The target is a DeoR/GlpR transcriptional regulator from Hyphomicrobiales.

Target sequence: MTDKQKDIQPAEAKRLPARVRHAHLVDAARKRGFLQVVDIAAELGVSEMTIRRDLVELERDGLLVRTHGGAVIDEDAPEPFLDREEPAFSARLREHNPEKLSIVAKALELVERRMSVALDVGSTTYLLAEALCDTVGVKFFTSSLRTAQLLGGAQREVYVPAGQIRGEELSICGKSACDEFERLWFDIAFIGVSGITADGLFDYSPEDSDLKRVYLRRANRKVLLCHSAKFNHMSLIRIADLDEIDTLISDAAPPPNIASALSRANVEIIIAPPVTGI

Starting binder sequence: ESIRELFRKLTLRQMKVMIRWAKMGAPPAALYSMVAALAKRNEGLPENTGEEGKALREEFMRLYNQ

Co-folded model of the target and the binder:
């Protein structure tokens, strides 16, 4: 069964989207060390021209290096860094402030009157909630007790799900929380992650990740707030594919391998640089 | 518009948030961008001209100009 994942039958290959075909090309190059255009075109049941065009794109994306007649894996592509321990919320709130605040300023522009707005747990989304604290005419939904206290204390209309409270993060989680929010439809959701790679979005907590997936399923616009220090970082939970978000807001352009993956996933990239002239 | 003029358009709660961010080390360009964005969102609301608003503006300007 795992071996069948490595070899695509010719008839199946003719119906594969380019994104899926590209993933197979990279995987094959990684496992074999080298691709020959003639061989892989025959294996996938597509023309050599199709494979050559694929390899041009993959080389431009930094995933492969083209050779005469084929390609090899780009051994200089960065390996993701595995983050094993979640920093405390108070520590995260103190770090990367210029980057986070630039991201928040841009994210604020996306919130309009009469919207239902979901705010994920995390320090960047908390800073966004601070900027939104006197925004009237919006219904706020959050799994963060910190955010709920902030907005509720400002007398905003804010809703929280029922559920268990997790540790220092003070996030609300569990099946009941997920079930309550699964029945809603948000105009926009702002989501944080611990890391992003070309392969997906990552976070530390299985419990928080369950509700993040609800936000990704139940929002008309799904906006990832992610500062550049999180590029090519991963952690315990792969929460989603890149094509499950609509927009990334970051302080810097992603590295080429991530930028290409986001482009293939049709993700809008908004760069909010922390320092420009006034 | 100057940062001082834009800051006057913020609510008292927003002013306190900007001061907290300045104390956390937010660079002047980020503070300007956020103050401008908030001022734009508050268009049409009365400005805060009372004693507390004046005090918060003075505190913010000291932090902003450091």
């Amino acid at each position: 069964m795992t071996d069948k994942q490595k070899d695509i039958q010719p008839a199946e290959a003719k119906r594969l989207p380019a994104r899926v075909r590209h993933a197979h090309l990279v995987d094959a190059a990684r496992k074999r060390g080298f691709l020959q255009v003639v061989d892989i075109a025959a294996e996938l049941g597509v023309s050599e021209m199709t494979i050559r065009r694929d390899l041009v794109e993959l080389e431009r994306d930094g995933l492969l290096v083209r050779t005469h007649g084929g390609a090899v894996i780009d051994e200089d592509a960065p390996e993701p860094f595995l983050d094993r321990e979640e920093p405390a919320f108070s520590a995260r709130l103190r770090e990367h402030n210029p980057e986070k605040l630039s991201i928040v300023a841009k994210a604020l522009e996306l919130v309009e009157r009469r919207m239902s707005v979901a705010l994920d747990v995390g320090s960047t989304t908390y800073l966004l909630a601070e900027a939104l604290c006197d925004t009237v005419g919006v219904k706020f939904f959050t799994s963060s007790l910190r955010t709920a206290q902030l907005l509720g204390g400002a007398q905003r209309e804010v809703y929280v799900p029922a559920g268990q409270i997790r540790g220092e993060e003070l996030s609300i989680c569990g099946k009941s929380a997920c079930d309550e929010f699964e029945r809603l439809w948000f105009d926009i959701a702002f989501i944080g992650v611990s890391g992003i790679t070309a392969d997906g979005l990552f976070d530390y907590s299985p419990e928080d990740s369950d509700l993040k997936r609800v936000y990704l399923r139940r929002a008309n616009r799904k906006v990832l707030l992610c500062h550049s220090a999180k590029f090519n970082h991963m952690s315990l939970i792969r929460i989603a594919d890149l094509d499950e978000i609509d927009t990334l807001i970051s302080d810097a352009a992603p590295p080429p391998n991530i930028a290409s993956a986001l482009s293939r996933a049709n993700v809008e990239i908004i760069i909010a640089p922390p320092v420009t002239g006034i | 518009e100057s940062i001082r003029e834009l800051f006057r358009k913020l609510t008292l709660r927003q002013m306190k948030v900007m001061i907290r961010w300045a104390k956390m080390g937010a660079p002047p360009a980020a503070l300007y961008s956020m103050v401008a964005a908030l001022a734009k969102r508050n268009e049409g609301l009365p400005e805060n001209t009372g004693e507390e608003g004046k005090a918060l503006r003075e505190e913010f300007m000291r932090l902003y100009n450091q």

Every structure and binding outcome described here is a computational prediction, and none comes from an experiment.

Q: The binder's Gly53, in helix 4, makes no lasting contact with the target. What does G53S do?

A: Predicted affinity holds about level. Ser53 does not engage the target either, which probably explains the indifference. The starting binder remains the parent sequence, the one on which the next design is built.

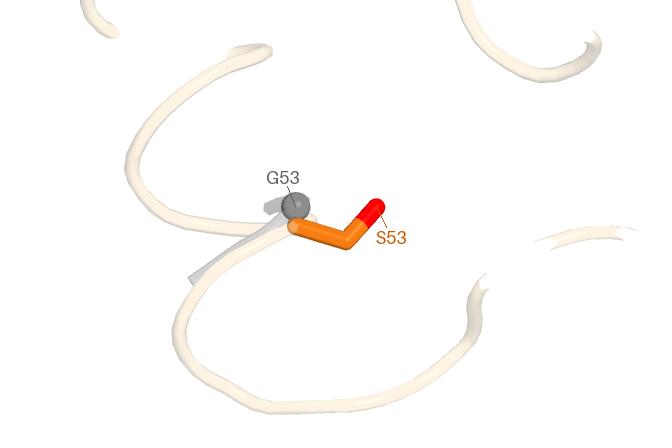
The G53S change, with no target residue near enough to draw; close-ups show the old side chain in gray, the new one in orange and target residues in blue. Throughout, dashed lines are the polar contacts of just the one model drawn; only those that persist from model to model count as bonds in the text.

Q: Trp21, in binder helix 2, rests against the target's Leu101 and Leu127 and hydrogen-bonds to its Glu130. How does W21V fare?

A: Predicted affinity falls sharply, and the change is dropped. The binder can no longer be placed reliably on the target. Valine is hydrophobic, but probably too short to cover the surface that the broad indole ring spans.

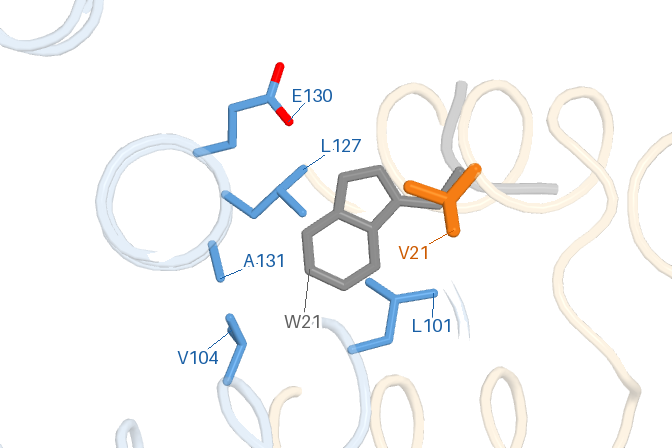
W21V, shown with target residues Leu101, Val104, Leu127, Glu130 and Ala131.

Q: In binder helix 2, Arg13 touches the target's Cys133, Asp134 and Ala154 and forms a salt bridge with Asp134, while Val17 touches target Glu130. What follows from R13L together with V17I?

A: The design is inferior by the score, so the parent sequence stays. Leu13 still meets Cys133 and Asp134 but loses Ala154 and the salt bridge, and Ile17 reaches Cys133 as well as Glu130. The missing charge pair is a plausible cause, though the two changes cannot be judged separately.

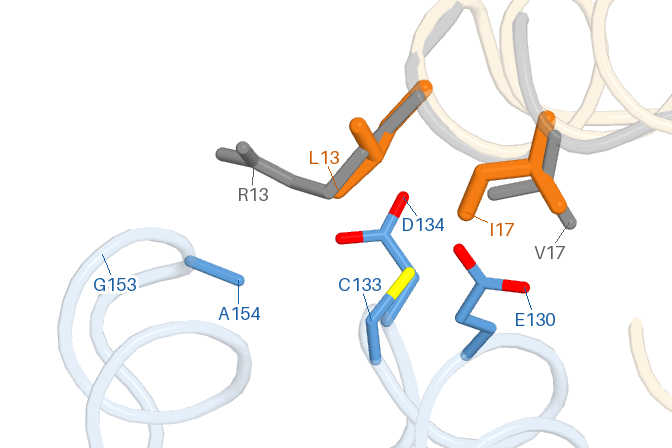
R13L and V17I, with target residues including Glu130, Cys133, Asp134 and Ala154.

Q: The binder's loop residue Ala26 just grazes target Leu101, and its Leu38, in helix 3, lies against target Leu108. What happens with A26R and L38Y?

A: Predicted affinity falls a long way, and neither change is kept. No dependable binding arrangement emerges. A charge beside Leu101 or a bulky ring against Leu108 could each disturb a hydrophobic contact, and either or both may be responsible.

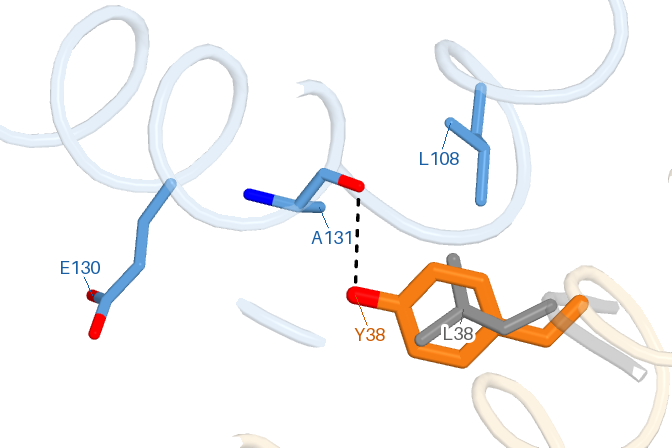
L38Y, shown with target residues Leu108, Glu130 and Ala131.

Q: Arg20, in binder helix 2, forms a salt bridge with the target's Glu130. Where does R20Y lead?

A: By the score it is far inferior, and arginine stays. Tyr20 finds no stable partner on the target. A neutral ring cannot pair its charge with a carboxylate as arginine does, so the salt bridge appears to matter a good deal.

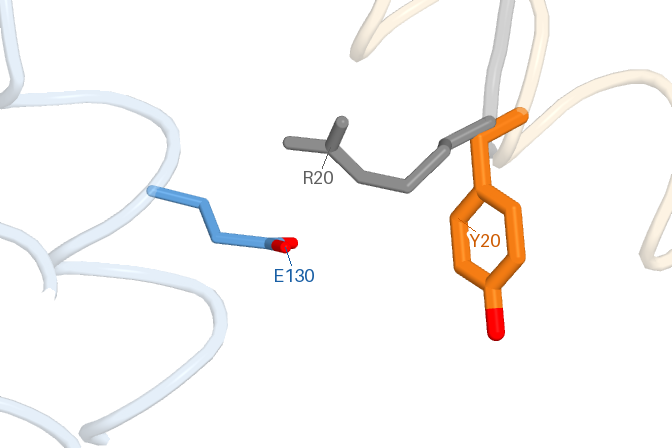
R20Y beside the target's Glu130.

Q: Met34, in binder helix 3, nestles against the target's Val104, Ala105 and Ala131. What is the effect of M34Y?

A: A steep fall in predicted affinity rules the change out. The modelled complex is too uncertain to read contacts from. This patch of small hydrophobic residues probably accommodates a flexible methionine more easily than a rigid ring with a polar tip.

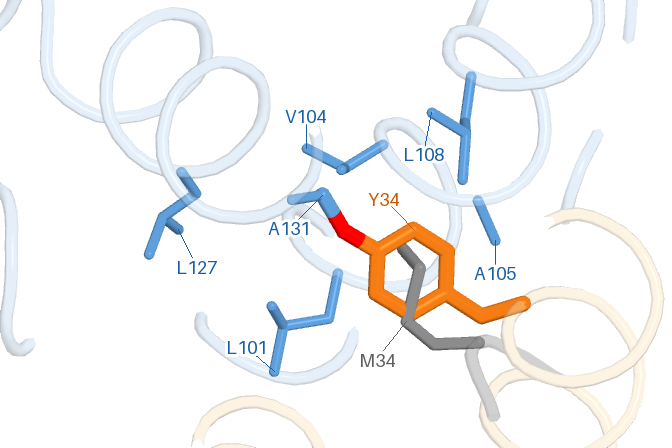
M34Y among target residues Leu101, Val104, Ala105, Leu108, Leu127 and Ala131.

Q: Thr11, in a binder loop, touches the target's Asp134 and hydrogen-bonds to it. How does T11Y compare with the parent sequence?

A: It is far inferior by the score and is set aside. The binder has no convincing placement on the target. Both side chains carry a hydroxyl, but tyrosine holds it much farther from the backbone, probably too far to preserve the bond to Asp134.

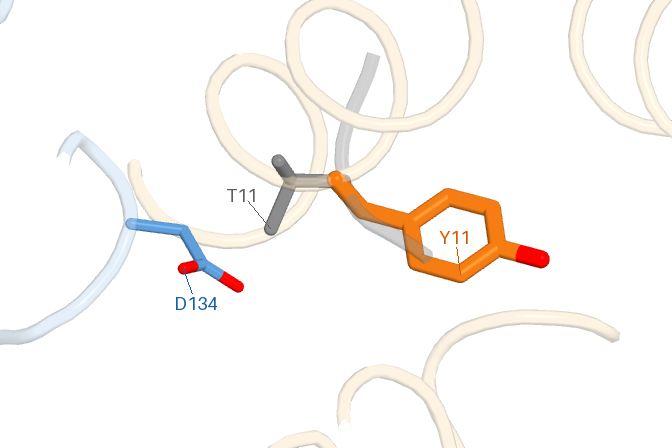
T11Y beside the target's Asp134.

Q: The binder's Trp21 contacts target Leu101, Leu127 and Glu130, while its Ala30, in helix 3, only brushes target Leu101 and Pro274. What comes of W21L with A30L?

A: Predicted affinity falls heavily, leaving the parent sequence in place. No trustworthy complex is predicted. The result resembles W21V and fits a need for a large ring at position 21, although Leu30 may contribute to the loss.

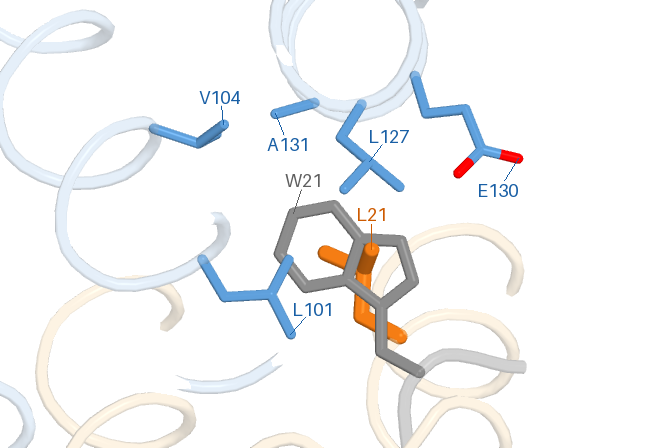
W21L, shown with target residues Leu101, Val104, Leu127, Glu130 and Ala131.

Q: The binder's Val17 leans on target Glu130, and its Met34 on target Val104, Ala105 and Ala131. What do V17L and M34I do together?

A: Predicted affinity rises greatly, and this design becomes the parent sequence. Leu17 keeps the Glu130 contact, while Ile34 retains only Ala105. Elsewhere, binder Trp21, Pro27 and Ala30 gain contacts with target Ala131, Val275 and Ser102, respectively. Binder Arg13 loses target Cys133, and Trp21 loses its hydrogen bond to Glu130. The pair may let neighbouring residues settle more snugly, but neither change can be credited alone.

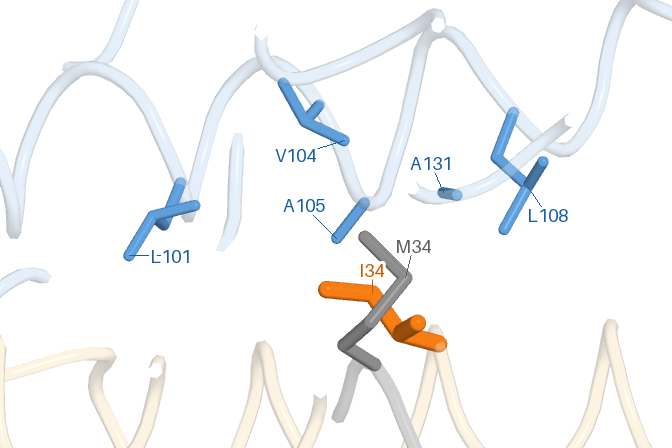
M34I among target residues Leu101, Val104, Ala105, Leu108 and Ala131.

Q: The binder's Ile34 now touches target Ala105, and its Ala55, in helix 4, has no regular partner on the target. What about I34L with A55D?

A: The design is about even with the parent sequence by the score and is not adopted. Leu34 touches target Val104 and Ala105, Asp55 stays unengaged, and binder Arg13 regains target Cys133. Position 34 seems to accept either of these similarly sized aliphatic side chains.

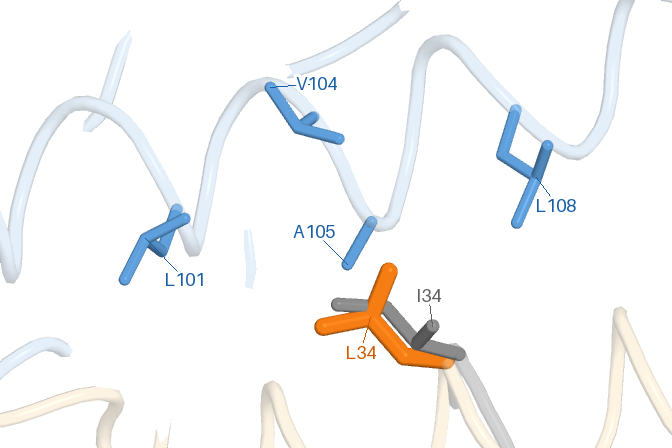
I34L, shown with target residues Leu101, Val104, Ala105 and Leu108.

Q: Pro27, in the binder loop before helix 3, sits against the target's Pro98, Pro274 and Val275. How does P27S turn out?

A: Predicted affinity is essentially unchanged, and proline stays. Ser27 keeps Val275, gives up Pro98 and hydrogen-bonds to the backbone of Pro274. The new polar bond may roughly repay the lost packing.

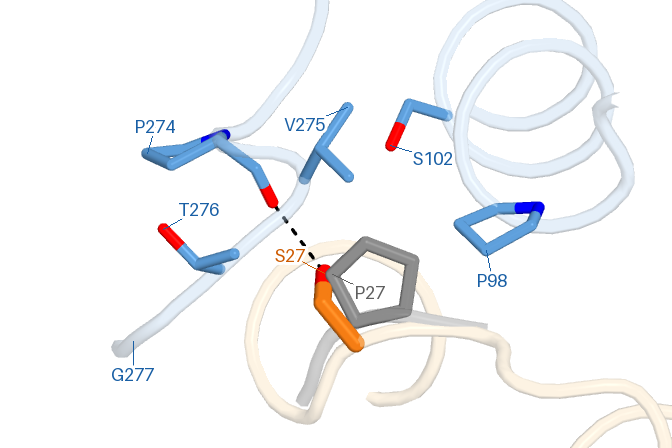
P27S, with target residues including Pro98, Ser102, Pro274 and Val275.

Q: Ala37, in binder helix 3, touches the target's Leu108. What does A37T bring?

A: This design is superior by the score and becomes the parent sequence. Thr37 still rests on Leu108. Binder Ser33 gains a hydrogen bond to target Glu109, while binder Arg13 and Leu17 pick up target Cys133 and Ala131, respectively. Since position 37 keeps the same partner, the benefit may come from a small shift in how the binder sits.

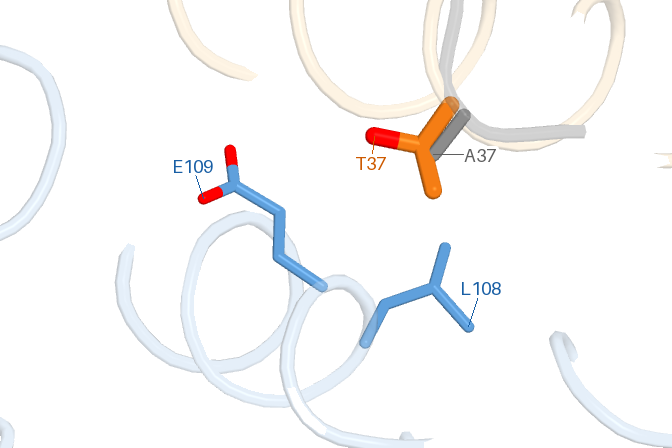
A37T beside the target's Leu108 and Glu109.

Q: In binder helix 3, Ile34 touches target Ala105, and Arg41 lies along target Leu108 while hydrogen-bonding to the target backbone at Leu108 and Val111. What results from I34V with R41E?

A: Predicted affinity falls, and both changes are discarded. Val34 touches Ala105 and Leu108. Glu41 touches and hydrogen-bonds to target Thr135 and makes a backbone hydrogen bond with target Arg113. Binder Met24 gains target Leu101, but binder Trp21 loses target Leu127. The smaller side chain at 34 or a negative charge near target Glu109 might be responsible.

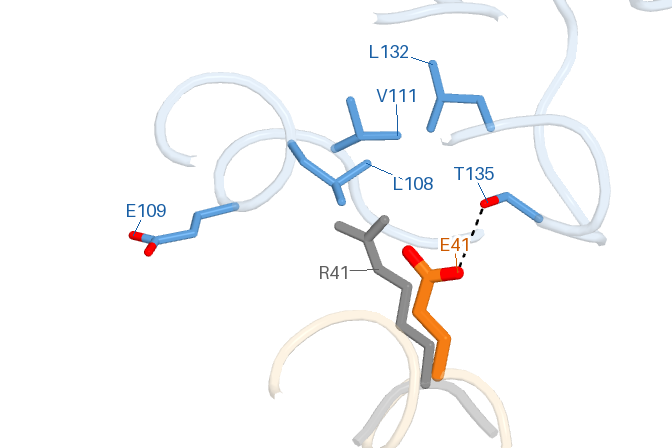
R41E, shown with target residues Leu108, Glu109, Val111, Leu132 and Thr135.

Q: The binder's Arg41 again starts out against target Leu108, bonded to the backbone there and at Val111. What does R41Q do alone?

A: Predicted affinity stays much the same, and the parent sequence stands. Gln41 turns instead to target Thr135, touching it and forming a hydrogen bond. Arginine's backbone bonds therefore look replaceable, which suggests that the previous design suffers from the negative charge, from Val34, or from both.

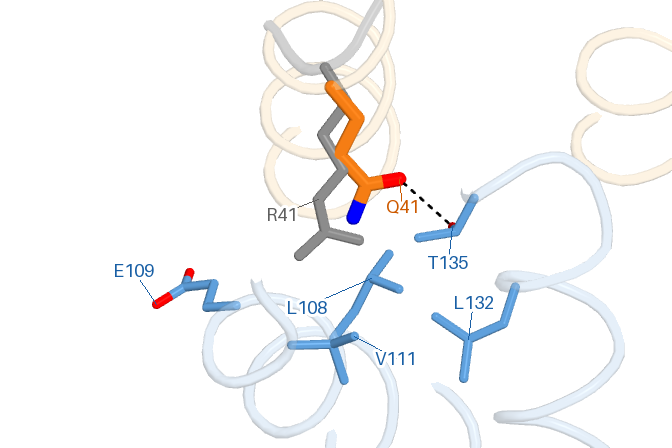
R41Q, shown with target residues Leu108, Glu109, Val111, Leu132 and Thr135.

Q: The binder's Arg20 forms its salt bridge with target Glu130, and its Ala30 touches target Ser102. How do R20Y and A30W fare together?

A: The design is far inferior by the score and is not carried forward. Tyr20 again lacks a lasting contact. Trp30 spreads over the target's Ser102, Ala105, Lys106, Ala272, Pro273, Pro274 and Thr276, and hydrogen-bonds to the backbone of both prolines. Meanwhile binder Trp21, Met24 and Ala26 lose target Val104, Asn97 and Leu101, respectively. Because R20Y alone is so costly in the starting binder, the lost salt bridge is a likely cause. Trp30's broad contacts do not rescue the design, and its own effect is unknown.

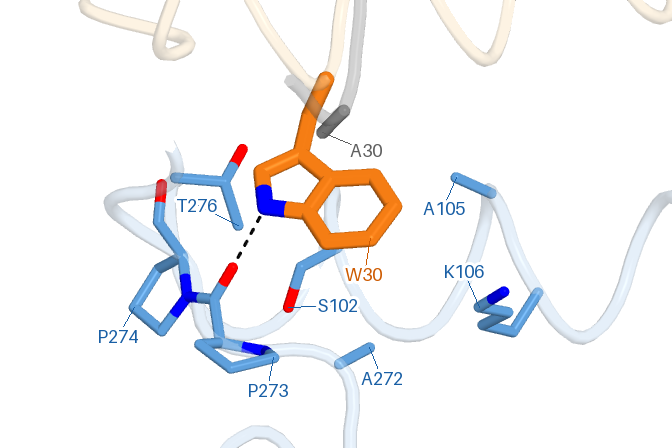
A30W, with target residues including Ser102, Ala105, Lys106, Pro273 and Pro274.

The best design carries V17L, M34I and A37T. Its predicted affinity is far above that of the starting binder, and its interface is modelled with confidence.

Final binder sequence: ESIRELFRKLTLRQMKLMIRWAKMGAPPAALYSIVATLAKRNEGLPENTGEEGKALREEFMRLYNQ

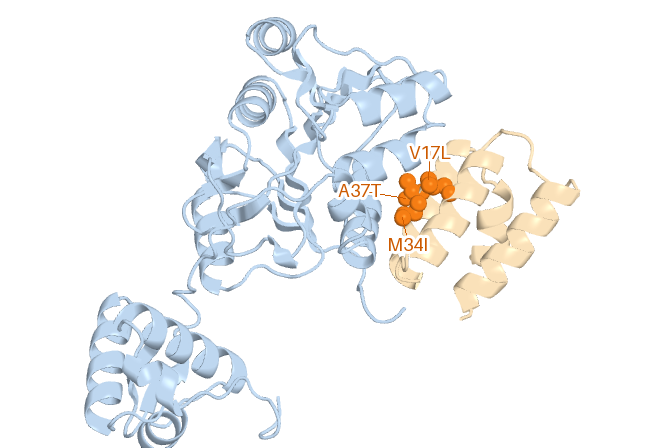
The whole final complex, with the target in pale blue, the binder in pale orange and the side chains changed by V17L, M34I and A37T as orange spheres.

The predictions favor a binder that covers this target's hydrophobic helical surface and meets the neighbouring acidic residues with charged or polar partners. On the polar side, that means binder Arg20 paired with target Glu130, and a short hydroxyl side chain, Thr11, bonded to target Asp134. Binder Arg13 probably helps at Asp134 too, and binder Ser33 bonds to target Glu109.

On the hydrophobic side, they favor the binder's large Trp21 ring over target Leu101, Val104, Leu127 and Ala131. Medium-sized side chains suit the binder positions around it: Leu17 together with isoleucine or leucine at 34, and Thr37 and Leu38 against target Leu108. The binder also tolerates serine at 27 and glutamine at 41, and the changes tried in helix 4 appear to matter little.

The predictions disfavor shrinking Trp21 or placing tyrosine at binder positions 11, 20 or 34. Leu13, Arg26, Tyr38 and Glu41 in the binder deserve caution as well, as do Val34 and bulky residues at 30, although each appears only alongside another change. Adding contacts is no guarantee of higher predicted affinity, especially when a salt bridge is given up at the same time.